Side-chain chemistry of a nanobody against a putative methyltransferase

This site asked a binder to satisfy two kinds of surface at once: a helical face with exposed leucines and alanines, and a neighbouring loop rich in polar groups, which are costly to bury without hydrogen-bond partners. The target was a putative methylated-DNA-[protein]-cysteine S-methyltransferase from the Terrabacteria group. All structures and effects on binding were computed predictions, not measurements.

Target sequence: MTQSGSTSAPSTSLYQRFYEVVRRIPPGRVATYGQVARVAGYPGYARQVGYALFRLQGQNTDIPWQRVINAQGRISYSPFRLGYDDLQKALLQAEGIHFDAEGQVDLQQFGWDPGEA

Starting nanobody: QLQLQESGPGLVKPSETLSLTCTVSGGSINNRDYAWGWIRQPPGKGLEWIGHILYTGTTSYEPSLENRVTISVDTSKNQFSLKLSSVTAADTAVYYCARIDLKRYRYHRGQGTLVTVSS

Numbering ran sequentially along each chain, without an antibody scheme. In the starting model, the binder's framework W49 and CDR2 residues H52 and L54 lay along the target helix spanning D86 to A94, and binder E62 formed a salt bridge with target K89. From CDR3, R104 and Y105 met the target loop, while Y107 rested on target Y84 and L87. This design was the first running best.

The first candidate combined S to G at position 60 with Y to W at position 105, and predicted affinity fell. Binder S60 had grazed target Q93, while Y105 had nestled against target D62 through Q66 and L91. The variant could not be placed reliably, so neither the larger ring nor the more flexible backbone could be singled out.

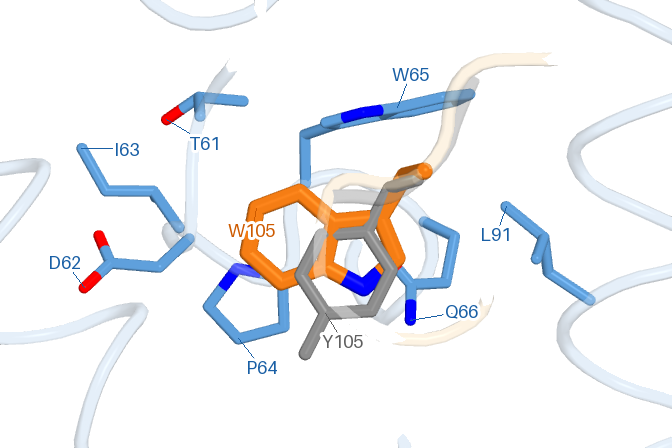
Y to W at position 105, overlaid on the earlier pose, with the old side chain gray, the new orange, and target T61 through Q66 and L91 blue. In every panel, a dashed line is a polar contact in that particular model; the text counts only contacts that most of the models share.

With Y to L at both positions 105 and 107, predicted affinity fell sharply. Between them, these tyrosines had covered part of the target loop and target Y84, L87 and L91. No dependable pose emerged, but leucine may have been too small to replace their flat surfaces.

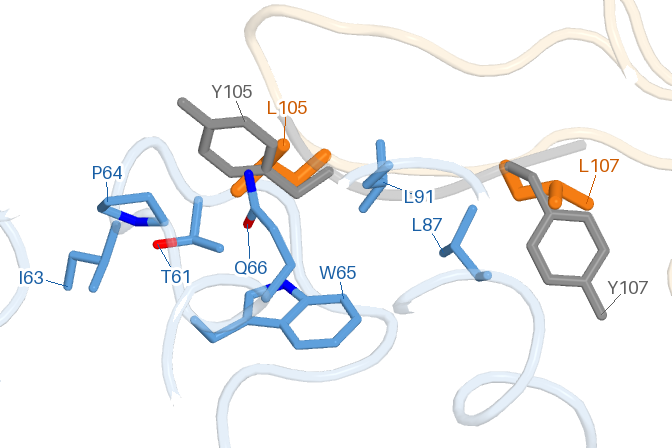
Y to L at positions 105 and 107, overlaid near target W65, L87 and L91.

Pairing Y to A at position 105 with R to G at position 106 also brought a large fall in predicted affinity. Binder R106 had only brushed target G58 through N60, Y84 and L87. Removing the well-packed tyrosine ring seemed the likelier cause, although the pairing and an uncertain pose left that unproven.

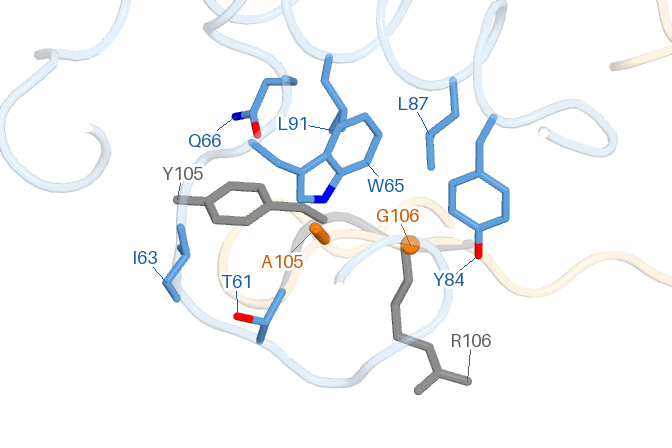
Y to A at position 105 and R to G at position 106, overlaid near target W65 and Y84.

After D to L at position 101, predicted affinity fell steeply. This CDR3 aspartate had scarcely reached target L91, and the variant had no trustworthy placement, so contacts did not explain the loss. A small polar residue here may have supported the shape of CDR3.

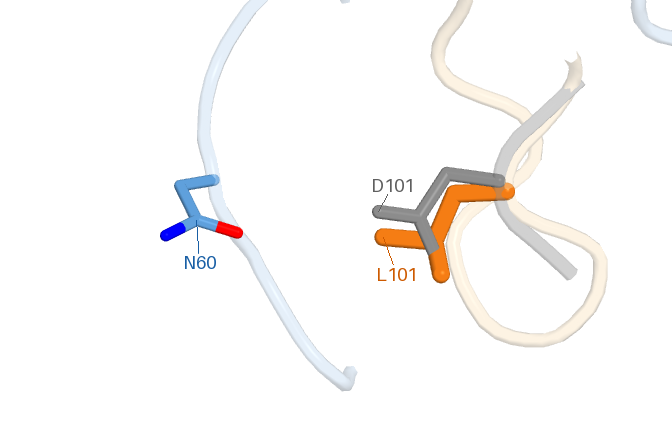
D to L at position 101, overlaid near target N60.

Substituting Y to H at position 105 made predicted affinity fall. The new pose was unresolved, but this single substitution showed that the position mattered. Histidine's smaller, more polar ring probably filled the space between the target loop and target L91 less well.

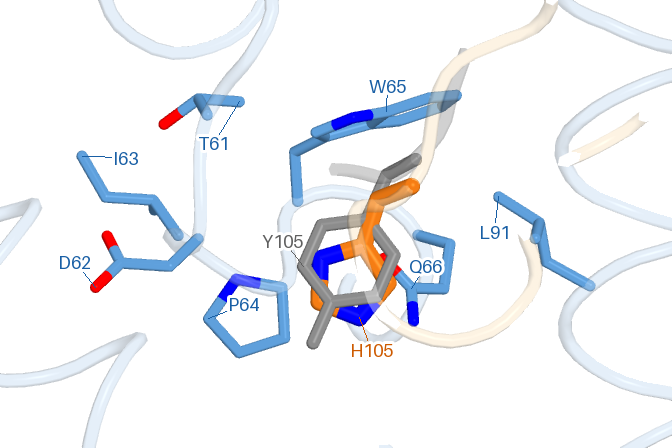
Y to H at position 105, with target T61 through Q66 and L91.

The next candidate joined S to L at position 60 with R to Y at position 104, and its predicted affinity fell a long way. The serine had lain at the edge of target Q93, the arginine against target T61. Without a credible model of the complex, the cost could not be assigned to either.

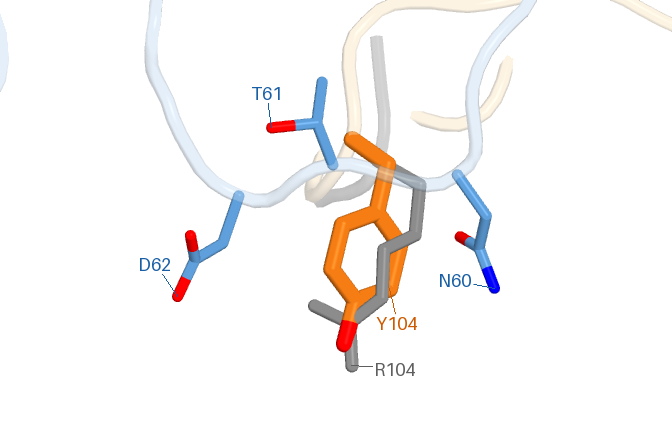
R to Y at position 104, overlaid near target N60, T61 and D62.

R to W at position 104 left predicted affinity about level. Tryptophan spread across target N60, T61 and D62, where arginine had leaned on T61. The positive charge therefore appeared dispensable, yet covering more of this polar loop brought no evident benefit, and arginine was kept.

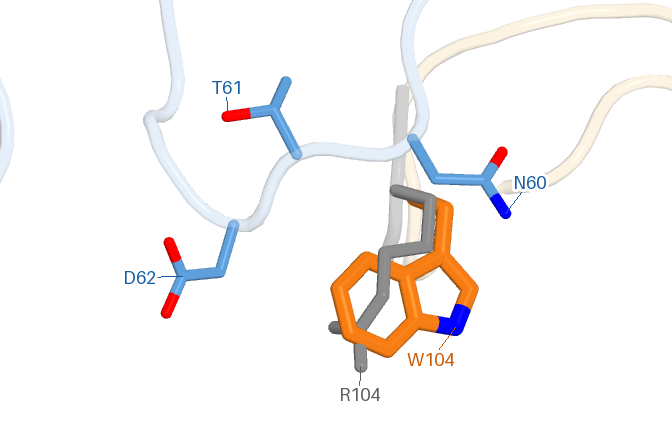
R to W at position 104, with target N60, T61 and D62.

For L to W at position 102, the fall in predicted affinity was large. The CDR3 leucine had made glancing contact with target L91 and A94. The variant found no convincing pose; perhaps an indole was too bulky so near the helix.

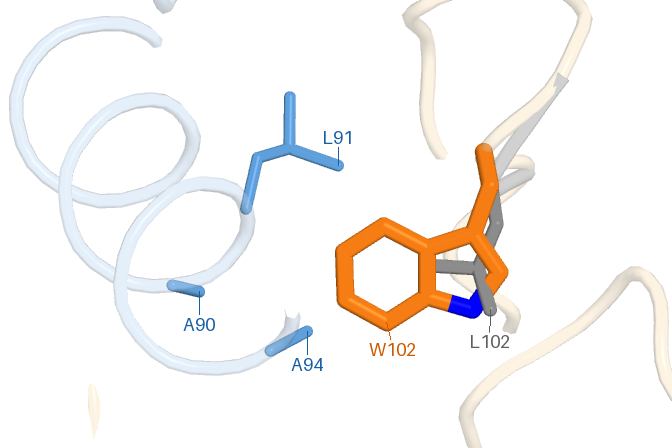
L to W at position 102, overlaid near target A90, L91 and A94.

With R to D at position 106, predicted affinity rose. Where arginine had skimmed the target loop and helix, aspartate lay against target Y84 and hydrogen-bonded to it. A short hydrogen-bond acceptor apparently suited this spot better than a long, flexible cation. This candidate became the running best.

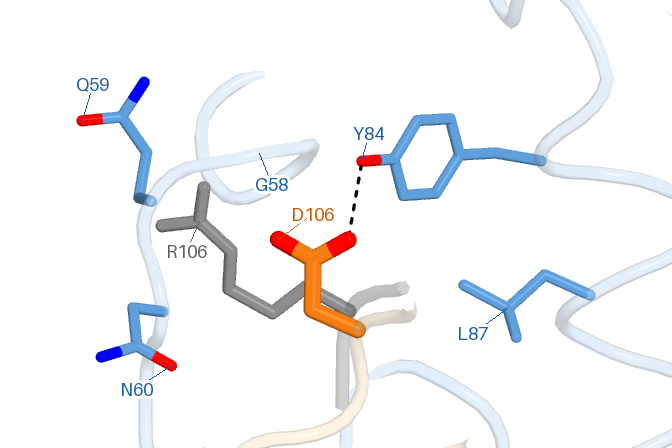
R to D at position 106, with target G58, Q59, N60, Y84 and L87.

On that background, K to Y at position 103 and Y to M at position 105 made predicted affinity fall sharply. Binder K103, in CDR3, had only just reached target T61 and D62. No reliable pose remained, and flexible methionine plausibly failed to reproduce the packing of Y105, though either substitution could have contributed.

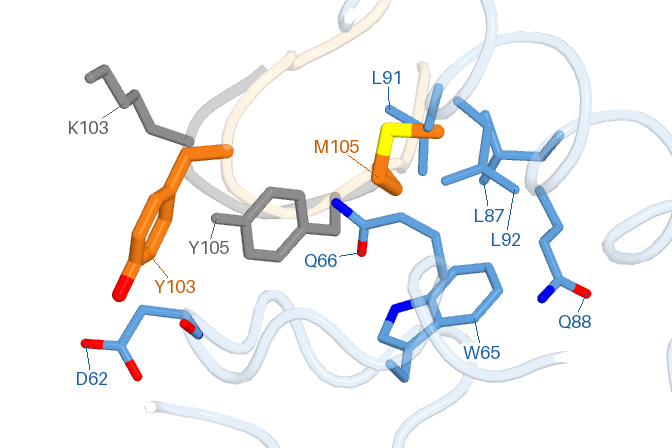
K to Y at position 103 and Y to M at position 105, overlaid near target D62, W65 and L91.

I to F at position 100 came with K to L at position 103, and predicted affinity fell heavily. Binder I100, also in CDR3, had sat against target L91. Phenylalanine may have crowded that contact, or leucine may have been a poor neighbour for acidic target D62; the geometry was too uncertain to decide.

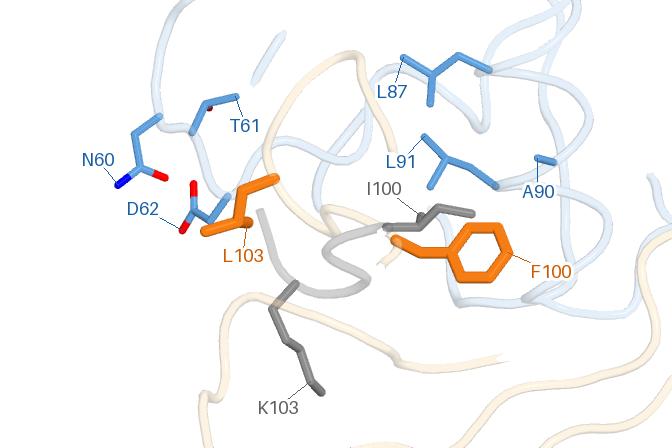
I to F at position 100 and K to L at position 103, with target T61, D62 and L91.

Combining S to Y at position 60 with Y to V at position 105 produced a steep fall in predicted affinity. The pair added bulk where serine had grazed target Q93 and removed the ring that had fitted the target loop. Either could have hurt, and the new contacts could not be established.

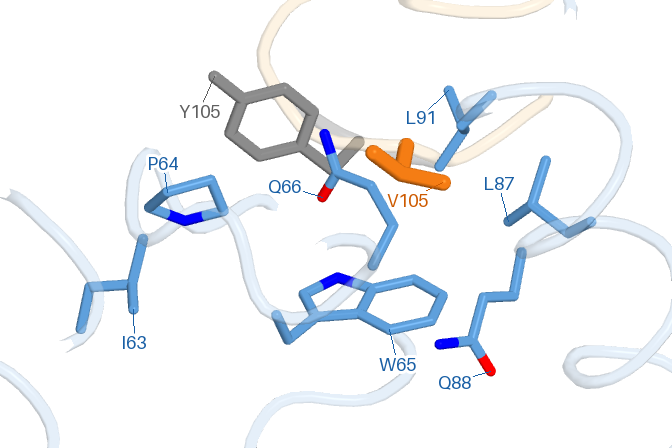
Y to V at position 105, overlaid near target I63 through Q66 and L91.

After H to M at position 52, predicted affinity fell. Methionine kept histidine's contacts with target A90 and A94 but lost target Q93, and binder L54 also came away from target A94. The rigid, polar ring may have both suited the glutamine and helped seat CDR2 on the helix.

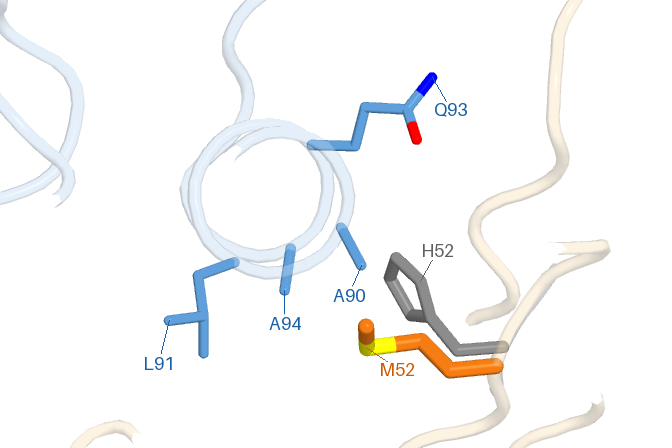
H to M at position 52, with target A90, L91, Q93 and A94.

When I to L at position 100 accompanied Y to T at position 105, predicted affinity fell far below that of the running best. Both original residues had pressed on target L91, and the variant could not be positioned with confidence. Threonine's small size was a plausible cause, although leucine's different branching might also have mattered.

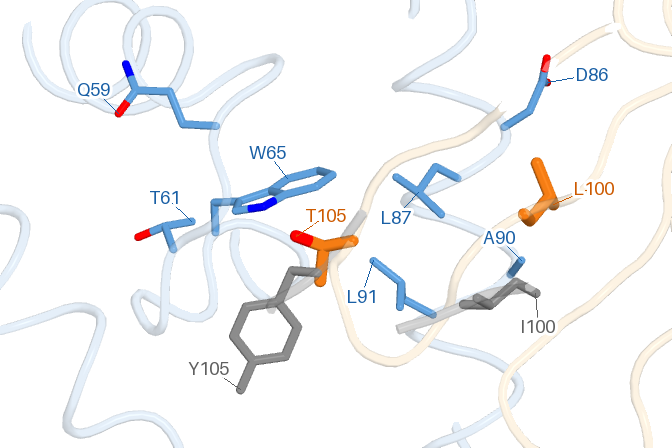
I to L at position 100 and Y to T at position 105, with target W65, L87 and L91.

D to S at position 101 together with D to N at position 106 made predicted affinity rise. Serine, like aspartate, hardly met target L91. Asparagine kept the hydrogen bond to target Y84, added one to the backbone of target G58, and settled against G58 and Q59. Nearby, binder R104 gained a backbone-to-backbone hydrogen bond with target T61, which binder Y105 now also touched.

An amide can donate as well as accept hydrogen bonds, which may explain the closer fit to the loop, but neither substitution was tested alone. Both entered the running best.

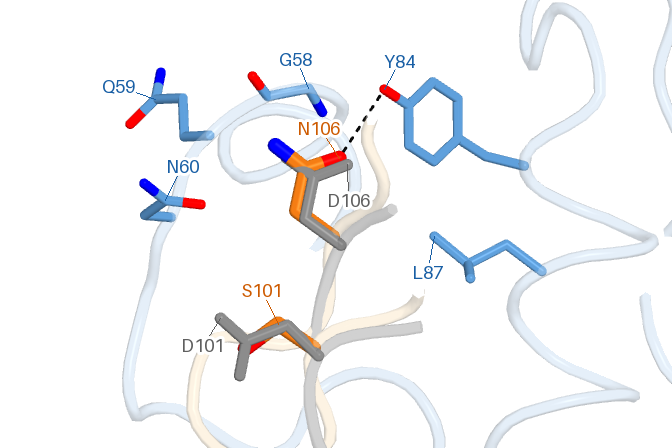
D to S at position 101 and D to N at position 106, with target G58, Q59 and Y84.

With L to Y at position 54, predicted affinity fell sharply. Leucine had made a nonpolar contact with target A94. The variant's placement was uncertain, but a long, rigid phenol may not have fitted against this part of the helix.

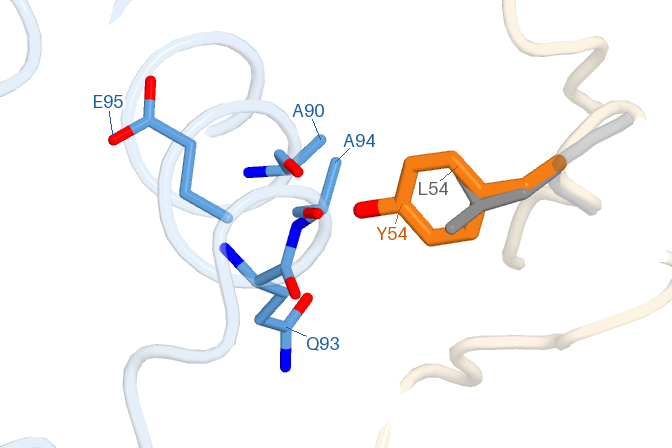
L to Y at position 54, overlaid near target A90, Q93, A94 and E95.

R to E at position 104 plus Y to F at position 105 gave a large fall in predicted affinity. Binder R104 had lain against target N60 while bonding to T61, and Y105 had supplemented its packing with a backbone hydrogen bond to target W65. With no dependable pose, repulsion between glutamate and target D62 and loss of the tyrosine hydroxyl both remained possible explanations.

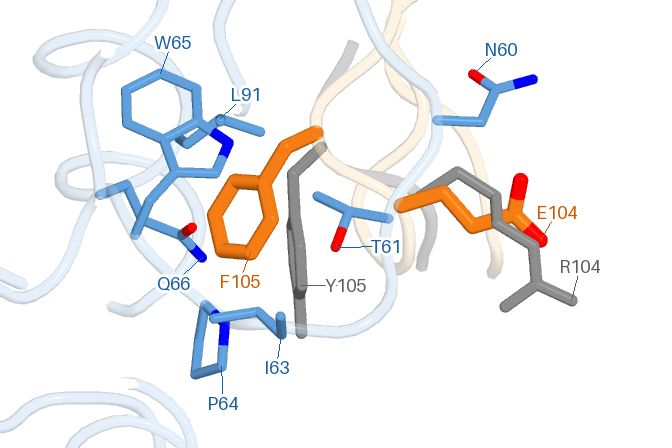
R to E at position 104 and Y to F at position 105, overlaid near target N60, T61 and W65.

For L to M at position 54 with S to N at position 60, predicted affinity rose. These CDR2 positions rested on target A94 and Q93, respectively, both before and after, so the contacts did not explain the gain. Methionine's flexibility or asparagine's amide may have refined the fit. Both were carried into the running best.

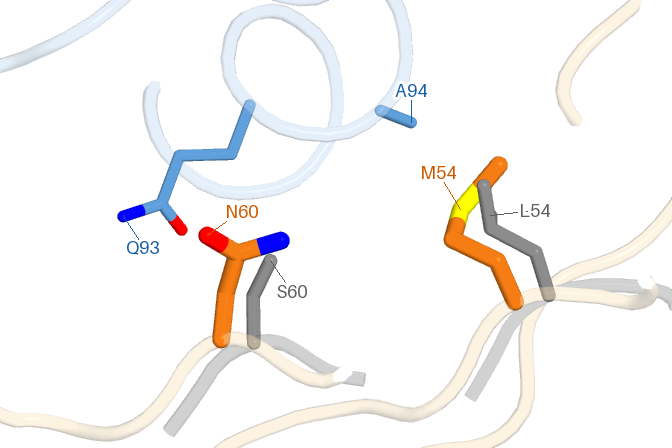
L to M at position 54 and S to N at position 60, with target Q93 and A94.

M to Y at position 54 alongside R to P at position 104 made predicted affinity fall steeply. No secure pose was found. Tyrosine had already fared badly at this position opposite target A94, and proline, which constrains the backbone and lacks an amide hydrogen, could have disrupted the bond to target T61.

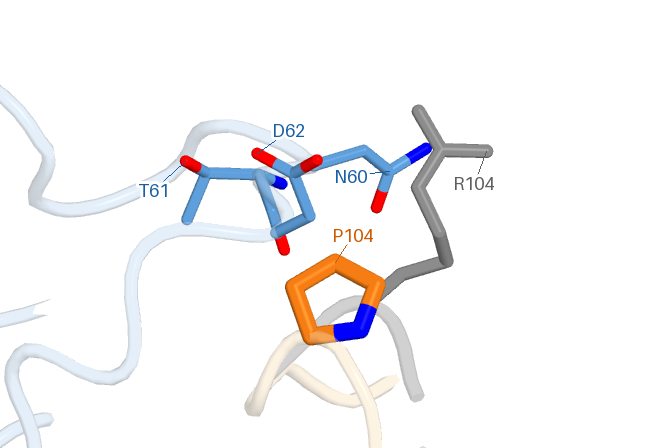
R to P at position 104, overlaid near target N60, T61 and D62.

The best design overall carried M54, N60, S101 and N106. Its predicted affinity was far above that of the start, and its interface was modelled with moderate confidence.

Final nanobody: QLQLQESGPGLVKPSETLSLTCTVSGGSINNRDYAWGWIRQPPGKGLEWIGHIMYTGTTNYEPSLENRVTISVDTSKNQFSLKLSSVTAADTAVYYCARISLKRYNYHRGQGTLVTVSS

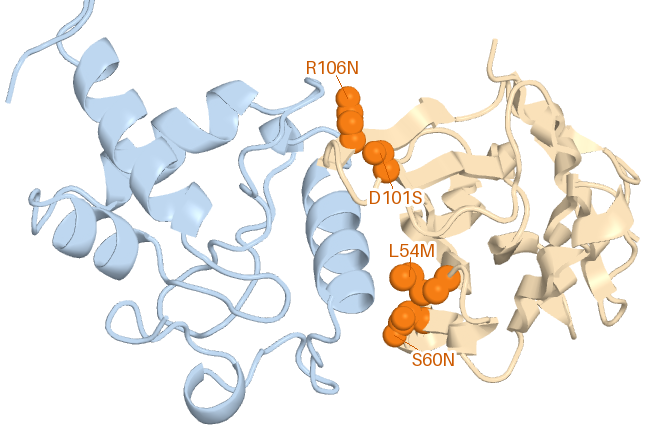
The whole final complex, with the target pale blue, the binder pale orange, and side chains that differ from the start as orange spheres.

Taken together, the predictions favored a binder centred on tyrosine at position 105, which in the final model spanned target T61 through Q66 and L91 and hydrogen-bonded to target W65 and R67. Every candidate replacing it lost ground, though only histidine was tested alone. Beside it, they favored a short polar residue at position 106, where asparagine bonded to target G58, N60 and Y84, and a small polar one at position 101. Position 104 tolerated tryptophan, and its final hydrogen bond came from the backbone.

Along the helix, the favored design kept binder W49 and Y107, I100 and L102 against the patch formed by target L87, A90, L91 and A94, with W49 also bonding to the backbone of target G83. It offered polar binder H52 and N60 to target Q93, and a flexible nonpolar side chain at position 54 to target A94. The predictions argued against large aromatics at positions 54 and 102, leucine at 101, methionine at 52, and giving up the tyrosine at 105.